# Substitutions in a minibinder against a Spirosoma T9SS sorting domain protein

The starting design was a 73-residue minibinder with four strands and a helix, modelled against a T9SS type A sorting domain-containing protein from Spirosoma.

Target sequence: MKRLLIAPTFLLACAGAFAQVDVRTANITQSVLAGTVREDRAVDNLTAANVVEARATAHYMAGQSVTLQPGFVAQAGSVFLATIHPTTSILSAEPGTTLTVRAFPNPFETTTTVEYNLPESLRVTQTLMDANGRMVRQSDGQAVESAGTHRTLLDLSHLPVGVYLYQVETGKGSQVLRLMKK

Starting design: MATFRFLPIATENDGRRVASFRLDYDGRSLLVSVDEDGDAEVFYNGIEYPYEDDPRLESIIDVARALARSVLN

This is the structural model for those sequences.
Amino acid sequence: MKRLLIAPTFLLACAGAFAQVDVRTANITQSVLAGTVREDRAVDNLTAANVVEARATAHYMAGQSVTLQPGFVAQAGSVFLATIHPTTSILSAEPGTTLTVRAFPNPFETTTTVEYNLPESLRVTQTLMDANGRMVRQSDGQAVESAGTHRTLLDLSHLPVGVYLYQVETGKGSQVLRLMKK
Amino acid sequence: MATFRFLPIATENDGRRVASFRLDYDGRSLLVSVDEDGDAEVFYNGIEYPYEDDPRLESIIDVARALARSVLN
């Protein structure tokens, strides 16, 4: 007779960003007791090997990764949420911000032109990643580029169809553009 | 139980933000993308993967929508 594993139900809790002293790496070992709400943050990486009891809520936030180690359990009827806050300034990429990135055509079949606008002279690093997060190409980032519009022609004819991520990074902020190769 | 691997938040040309996740489902590695309005797209090998006839996958996509709301807001 095979035991059926009851999967924990993930419910969205509104992520209230109530700051506390942020550590670079957090290791969560203390269980979240029934009927309580717990929020834990790390700048880079958060790991958890605790129990989230029934009717408890746990929200874990990190800048790079949240890892659920062996021994982590979210019991049936708990609410567990993991959130990634990217380290780039694109979370504040509002209308009228200084760094903008677009690509034409997008979607594209073999080639596209990435256009970005610099608000001032900045050193720029451009990184292409595939849908697995693997870096495919990166510029050397040595040249200071003037304020204004810049264009990079991408020839991706040798790559599979799918989603790609294109990061334009400066010391004043970065943007990640979603590219769709058909 | 679904396992999501997060990718960096990205924008589209119109400035709308998109959260993307790798999802292992039925032996396939799917890409799930969810925008700020909760509109989800699922891809397998770069091609759209329909999920409306699969209630189990639809439930998993609802989890992805919840994660996207948390990350994008």

The binder's first strand ran along the target, with Thr11 making backbone hydrogen bonds to target Val176 and Arg178. Binder Glu12 and Glu41 formed salt bridges with that same arginine. Binder Phe6, Pro8, Leu31 and Phe43 rested on target Ile84, Leu165, Val163 and Met180, respectively, while Ser70 in the helix met target Leu81.

All structures and outcomes were computed, not measured, with each effect obtained by comparing predicted interfaces. Each candidate was made from and compared with the template, meaning the best design up to that point.

## A10I

A10I, in the first strand, reduced predicted binding. Binder Ala10 had sat against target Val176 and Arg178, and with isoleucine the binder could not be placed reliably. A branched side chain may have been too bulky beside the paired backbones.

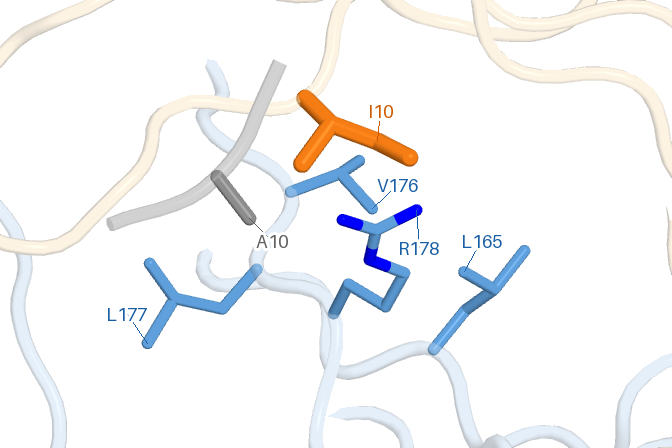
A10I beside target Leu165, Val176, Leu177 and Arg178, with the old side chain gray, the new one orange and target residues blue. Here and below, any dashes link polar atoms that lie close in one sampled model; the text counts only contacts that most of the models share.

## F43S

Predicted binding was essentially unchanged by F43S, in the fourth strand. The phenylalanine had leaned on target Met180, whereas serine made no lasting contact and the binder shifted position. The ring appeared dispensable, but the template stayed as it was.

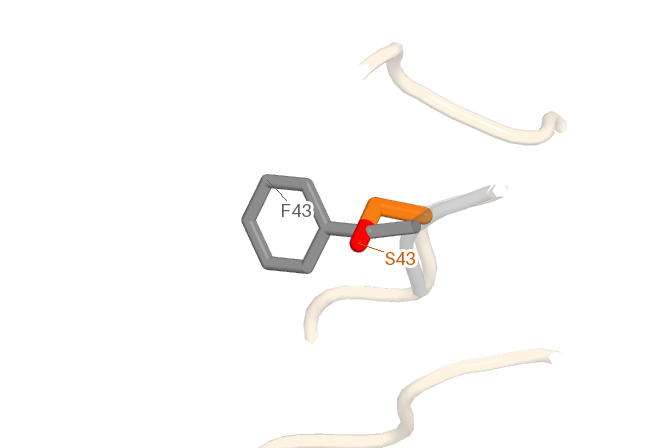
F43S, with the old binder laid onto the new pose and no target residue close enough to draw.

## R22D

Computed binding went down with R22D, in the second strand. Binder Arg22 had only grazed target Ala131 and Asn132, yet the aspartate candidate had no dependable placement. Such light contacts did not explain the loss, although the charge reversal may have mattered.

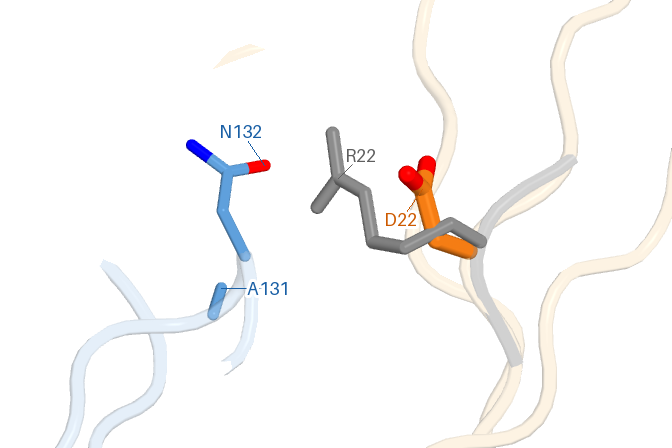
R22D near target Ala131 and Asn132, with the variant laid onto the earlier design's pose.

## L31Y

The candidate with L31Y, in the third strand, was predicted to bind more tightly and became the template. Tyrosine kept the leucine's contact with target Val163 and also reached Ala131. The binder shifted, bringing its Leu7 onto target Leu165, its Pro8 onto target Val176 and its Ser33 into a hydrogen bond with target Arg178. The gain plausibly came from both the ring's wider coverage and this reseating.

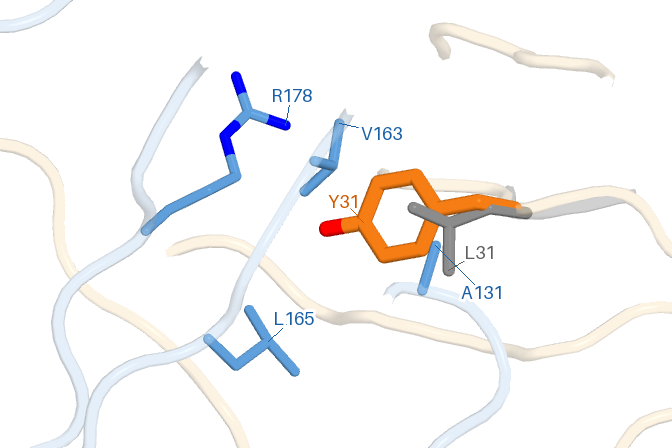
L31Y with target Ala131, Val163, Leu165 and Arg178, the old binder laid onto the new pose.

## A66Q

A66Q, in the helix, left predicted binding about the same and was not kept. Glutamine lay against target Phe80, which alanine had scarcely reached, but the closer contact brought no evident benefit.

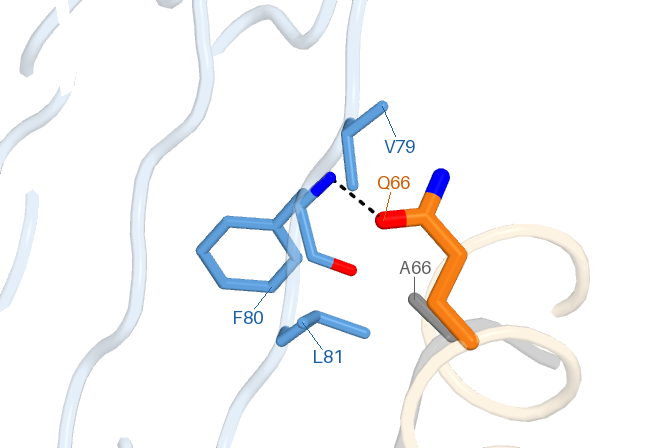
A66Q alongside target Val79, Phe80 and Leu81.

## I60V

Computed binding held steady with I60V. Neither side chain at this helix position consistently touched the target, which probably explains why losing one carbon mattered so little.

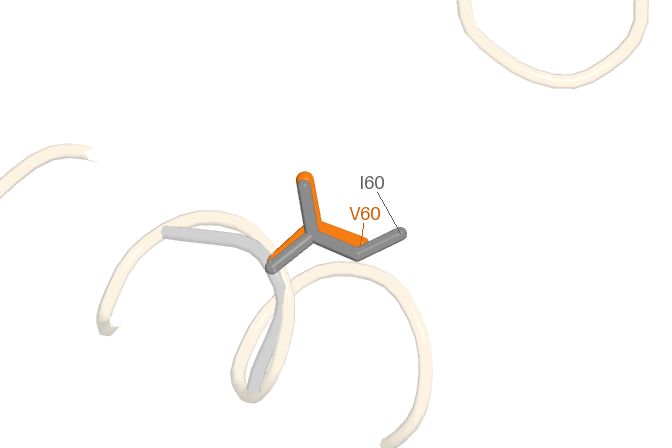
I60V, with the old binder laid onto the new pose and no target residue near enough to show.

## P8A

P8A, in the first strand, greatly improved predicted binding and joined L31Y in the template. Proline had rested on target Met129 and Val176, while alanine touched Leu91 and Val176. Elsewhere, binder Phe6 reached target Pro86, binder Arg22 hydrogen-bonded to the backbone of target Asn132, and binder Tyr31 met target Arg178. Proline restricts backbone geometry and lacks an amide hydrogen, so replacing it may have let the strand settle more naturally against the target.

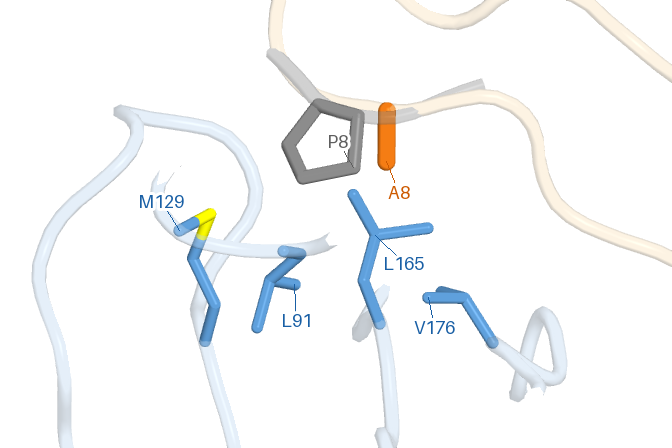
P8A among target Leu91, Met129, Leu165 and Val176.

## A2D

With A2D, at the beginning of the first strand, computed binding went down sharply. Binder Ala2 had made a backbone hydrogen bond with target Leu68, but aspartate held no stable contact. Binder Met1 also left target Pro70, binder Asn13 stopped resting on target Arg102, and binder Ser70 lost its hydrogen bond to target Ile84. Aspartate is charged and a poor strand former, and it may have frayed the pairing beside a nonpolar residue.

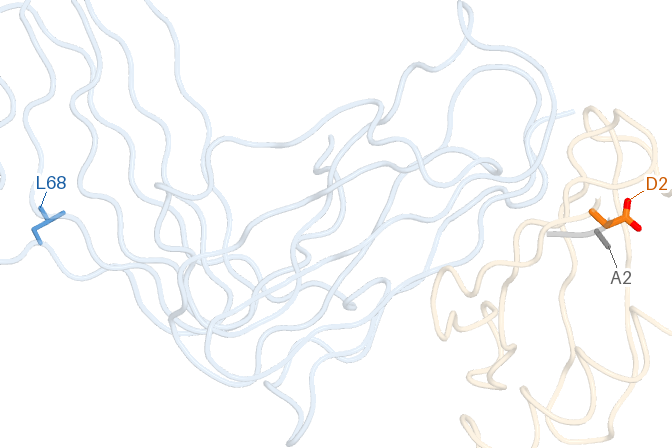
A2D next to target Leu68.

## F43W

F43W made no appreciable difference to predicted binding. Tryptophan covered target Val163 and Met180, as phenylalanine did in this template. New contacts from binder Phe6 to target Ser89 and from binder Val18 to target Arg178 gave no net advantage.

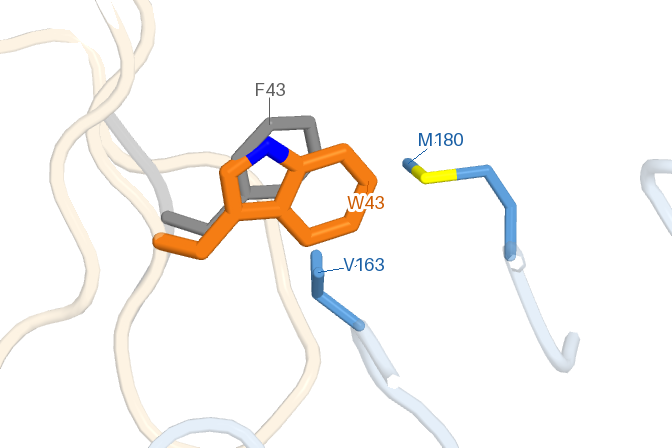
F43W with target Val163 and Met180.

## A8R

The A8R candidate was predicted to bind far more weakly. Binder Ala8 had fitted against target Leu91 and Val176, and arginine left the binder without a trustworthy placement. This largely nonpolar site had accepted the compact proline and alanine, and probably could not accommodate a long, charged side chain.

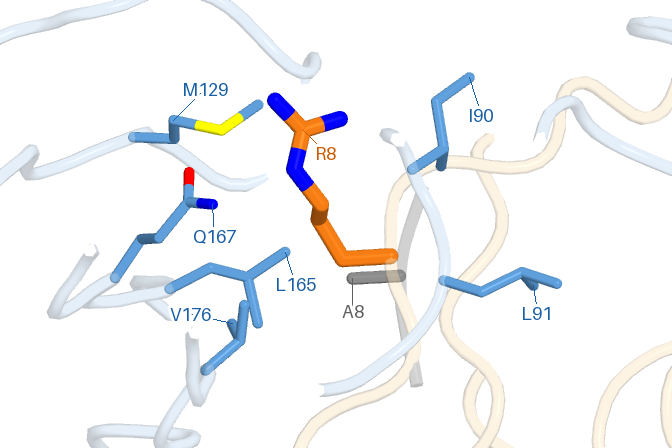
A8R among target Ile90, Leu91, Met129, Leu165, Gln167 and Val176.

## V18I

Predicted binding stayed level after V18I, in the second strand. Isoleucine pressed against target Arg178, which valine had only brushed. Extra contact with this already well-engaged arginine seemed to add little.

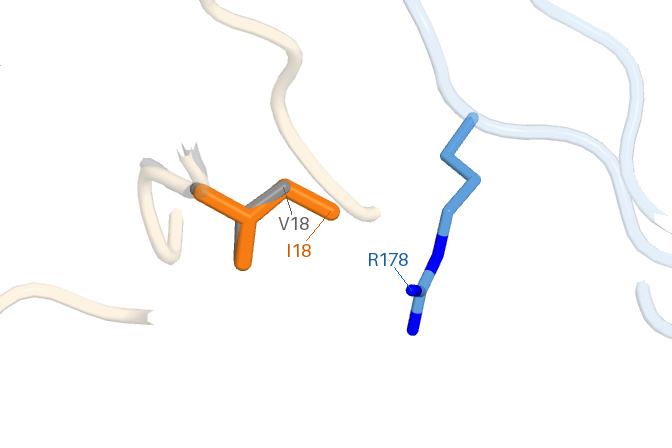
V18I beside target Arg178.

## A2W

A2W reduced predicted binding. Tryptophan preserved the backbone hydrogen bond with target Leu68 and added side-chain contact with it, so the contacts did not account for the decline. The large ring may have been awkward to fit at the strand's end.

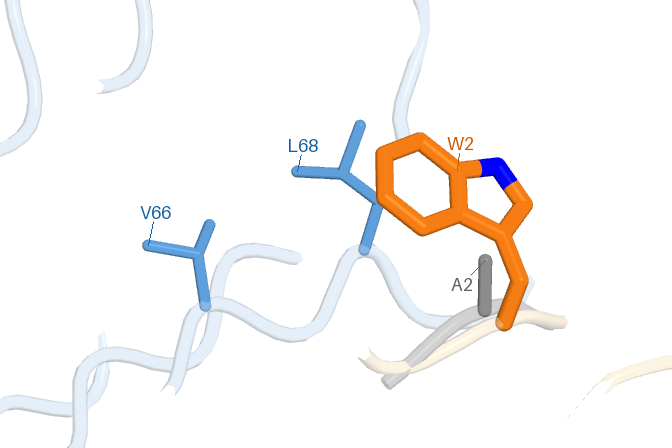
A2W near target Val66 and Leu68.

## T3V

Computed binding fell with T3V, in the first strand. Binder Thr3 had both touched and hydrogen-bonded to target Thr67, and valine kept only the touch. Because the two side chains are similar in shape, the missing hydroxyl was the likely cause.

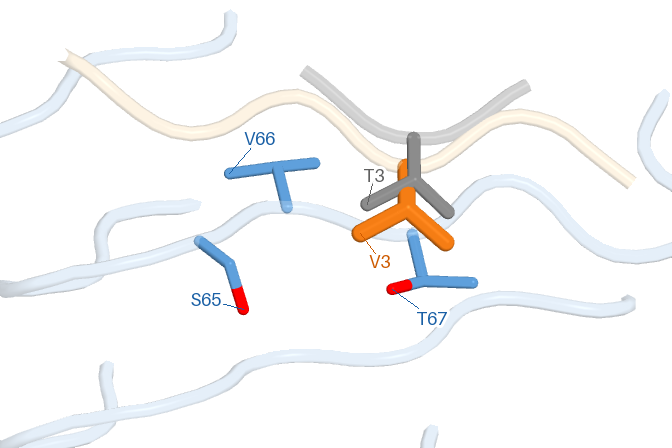
T3V alongside target Ser65, Val66 and Thr67.

## F43L

The F43L candidate was predicted to bind about as tightly as the template. Leucine stayed on target Met180 but lost Val163, while binder Ala10 gained contact with target Arg178. Together with the serine and tryptophan results, this suggested a tolerant position.

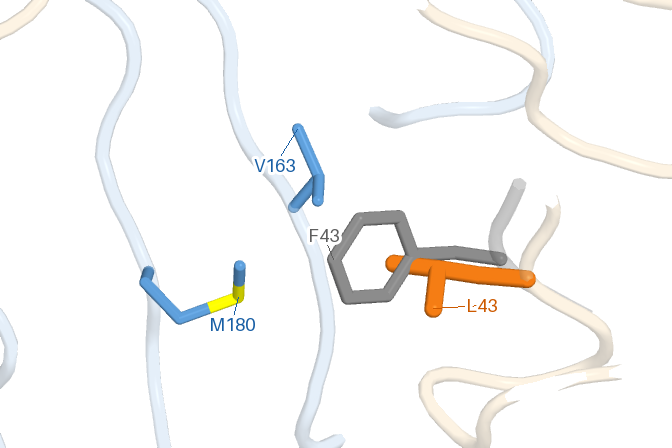
F43L with target Val163 and Met180.

## S70K

Predicted binding was reduced by S70K, near the end of the helix. Serine had sat on target Thr83 and hydrogen-bonded to the backbone of Ile84, whereas lysine merely skimmed target His85. Binder Phe6 gained target Ser89 but lost its backbone bond with target Gln64 and its contact with Ile84, and binder Leu67 came off target Ala82. The long side chain may have unseated both the helix and the first strand.

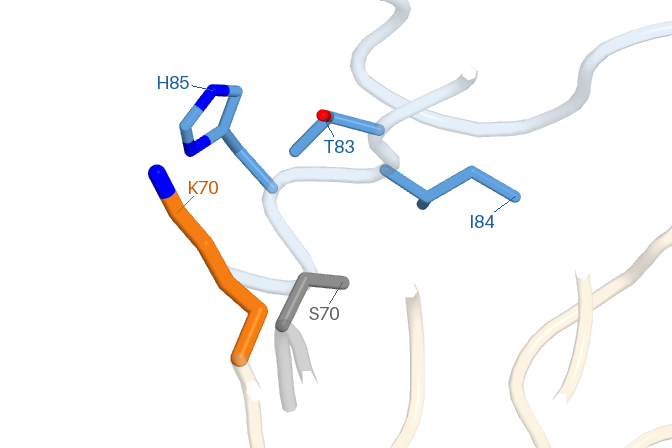
S70K beside target Thr83, Ile84 and His85.

## A66Q on the L31Y+P8A template

On this template, A66Q improved predicted binding and was carried forward. Alanine had made only glancing contact with target Leu81 and Ala82. Glutamine rested on Leu81 and hydrogen-bonded to the target backbone at Phe80 and Ala82. The same substitution had been neutral before P8A, which suggested that P8A had positioned the helix so that the amide could reach those backbone groups.

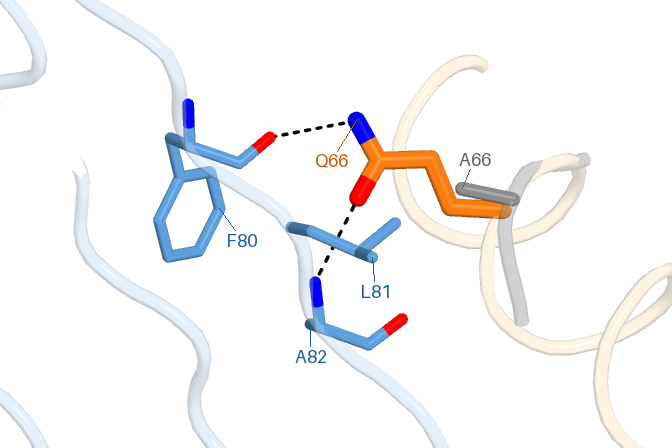
A66Q with target Phe80, Leu81 and Ala82.

## V63A

V63A, in the helix, caused a large drop in computed binding. Valine had lightly touched target Leu68 and Ala82, and alanine still grazed Leu68. That small difference did not explain the size of the drop; the valine perhaps supported the helix within the binder's own fold.

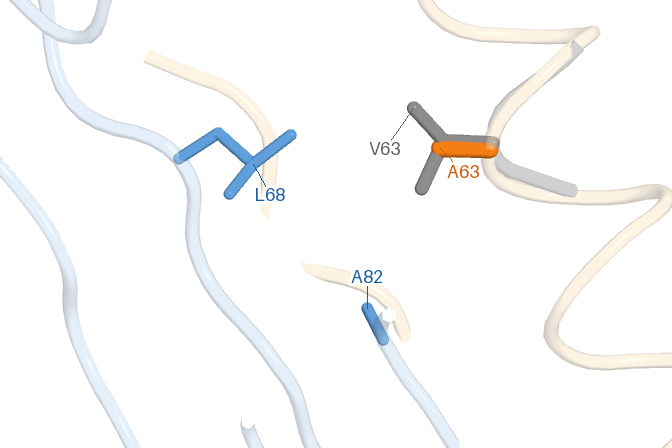
V63A near target Leu68 and Ala82.

## S70H

With S70H, the binder was predicted to bind much more weakly. Histidine lay against target Thr83 and His85 but lacked serine's hydrogen bond to the Ile84 backbone, and binder Val71 lost contact with that isoleucine. As with lysine, a larger residue seemed unable to replace a small hydrogen-bonding one.

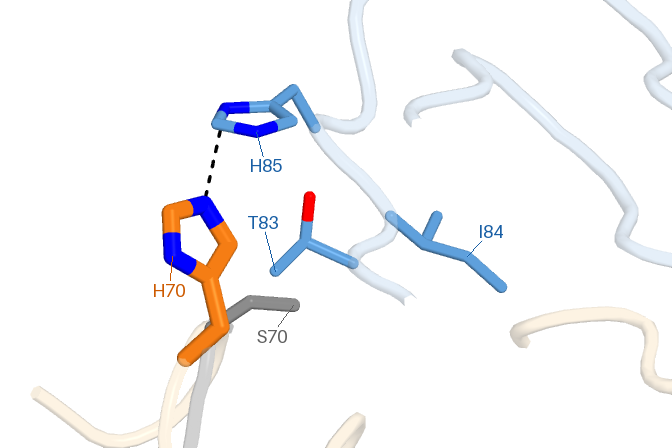
S70H beside target Thr83, Ile84 and His85.

## The final design: L31Y+P8A+A66Q

The best design carried L31Y+P8A+A66Q. It was predicted to bind far more tightly than the starting design, and its interface was modelled with confidence.

Final sequence: MATFRFLAIATENDGRRVASFRLDYDGRSLYVSVDEDGDAEVFYNGIEYPYEDDPRLESIIDVARQLARSVLN

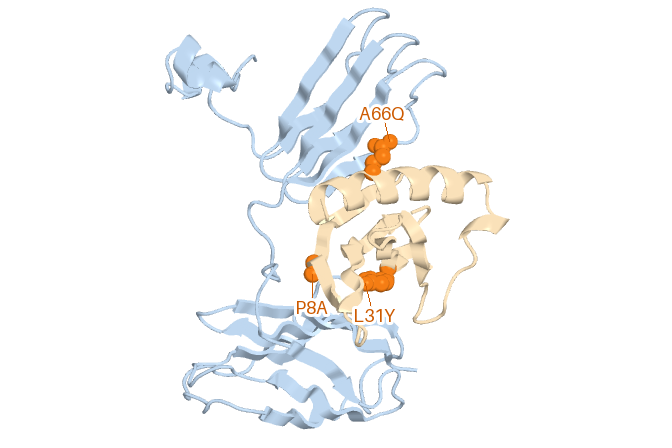
The whole final complex, with the target pale blue, the binder pale orange and the side chains of L31Y+P8A+A66Q as orange spheres.

## What this target wants from a binder

The predictions favored a first strand that paired with two stretches of target backbone: binder Ala2, Phe4 and Phe6 with target Leu68, Val66 and Gln64, and binder Thr11 with target Val176 and Arg178. Along that strand, alanine was the best residue tried at positions 2, 8 and 10, and position 3 preferred the hydroxyl-bearing threonine.

On the binder's sheet, they favored tyrosine at position 31, spanning target Ala131, Val163 and Arg178. Binder Glu12, Glu41 and Ser33 supplied that arginine with charged and polar partners, although none was varied. In the helix, they favored side chains that hydrogen-bonded to the target backbone, namely Ser70 and, once Ala8 was present, Gln66, along with valine at position 63.

The predictions argued against proline or arginine at binder position 8, added bulk at 2, 10 or 70, aspartate at 2 or 22, valine at 3 and alanine at 63. The substitutions tried at 18, 43 and 60 made little difference, and extra contact alone was no guarantee of better predicted binding.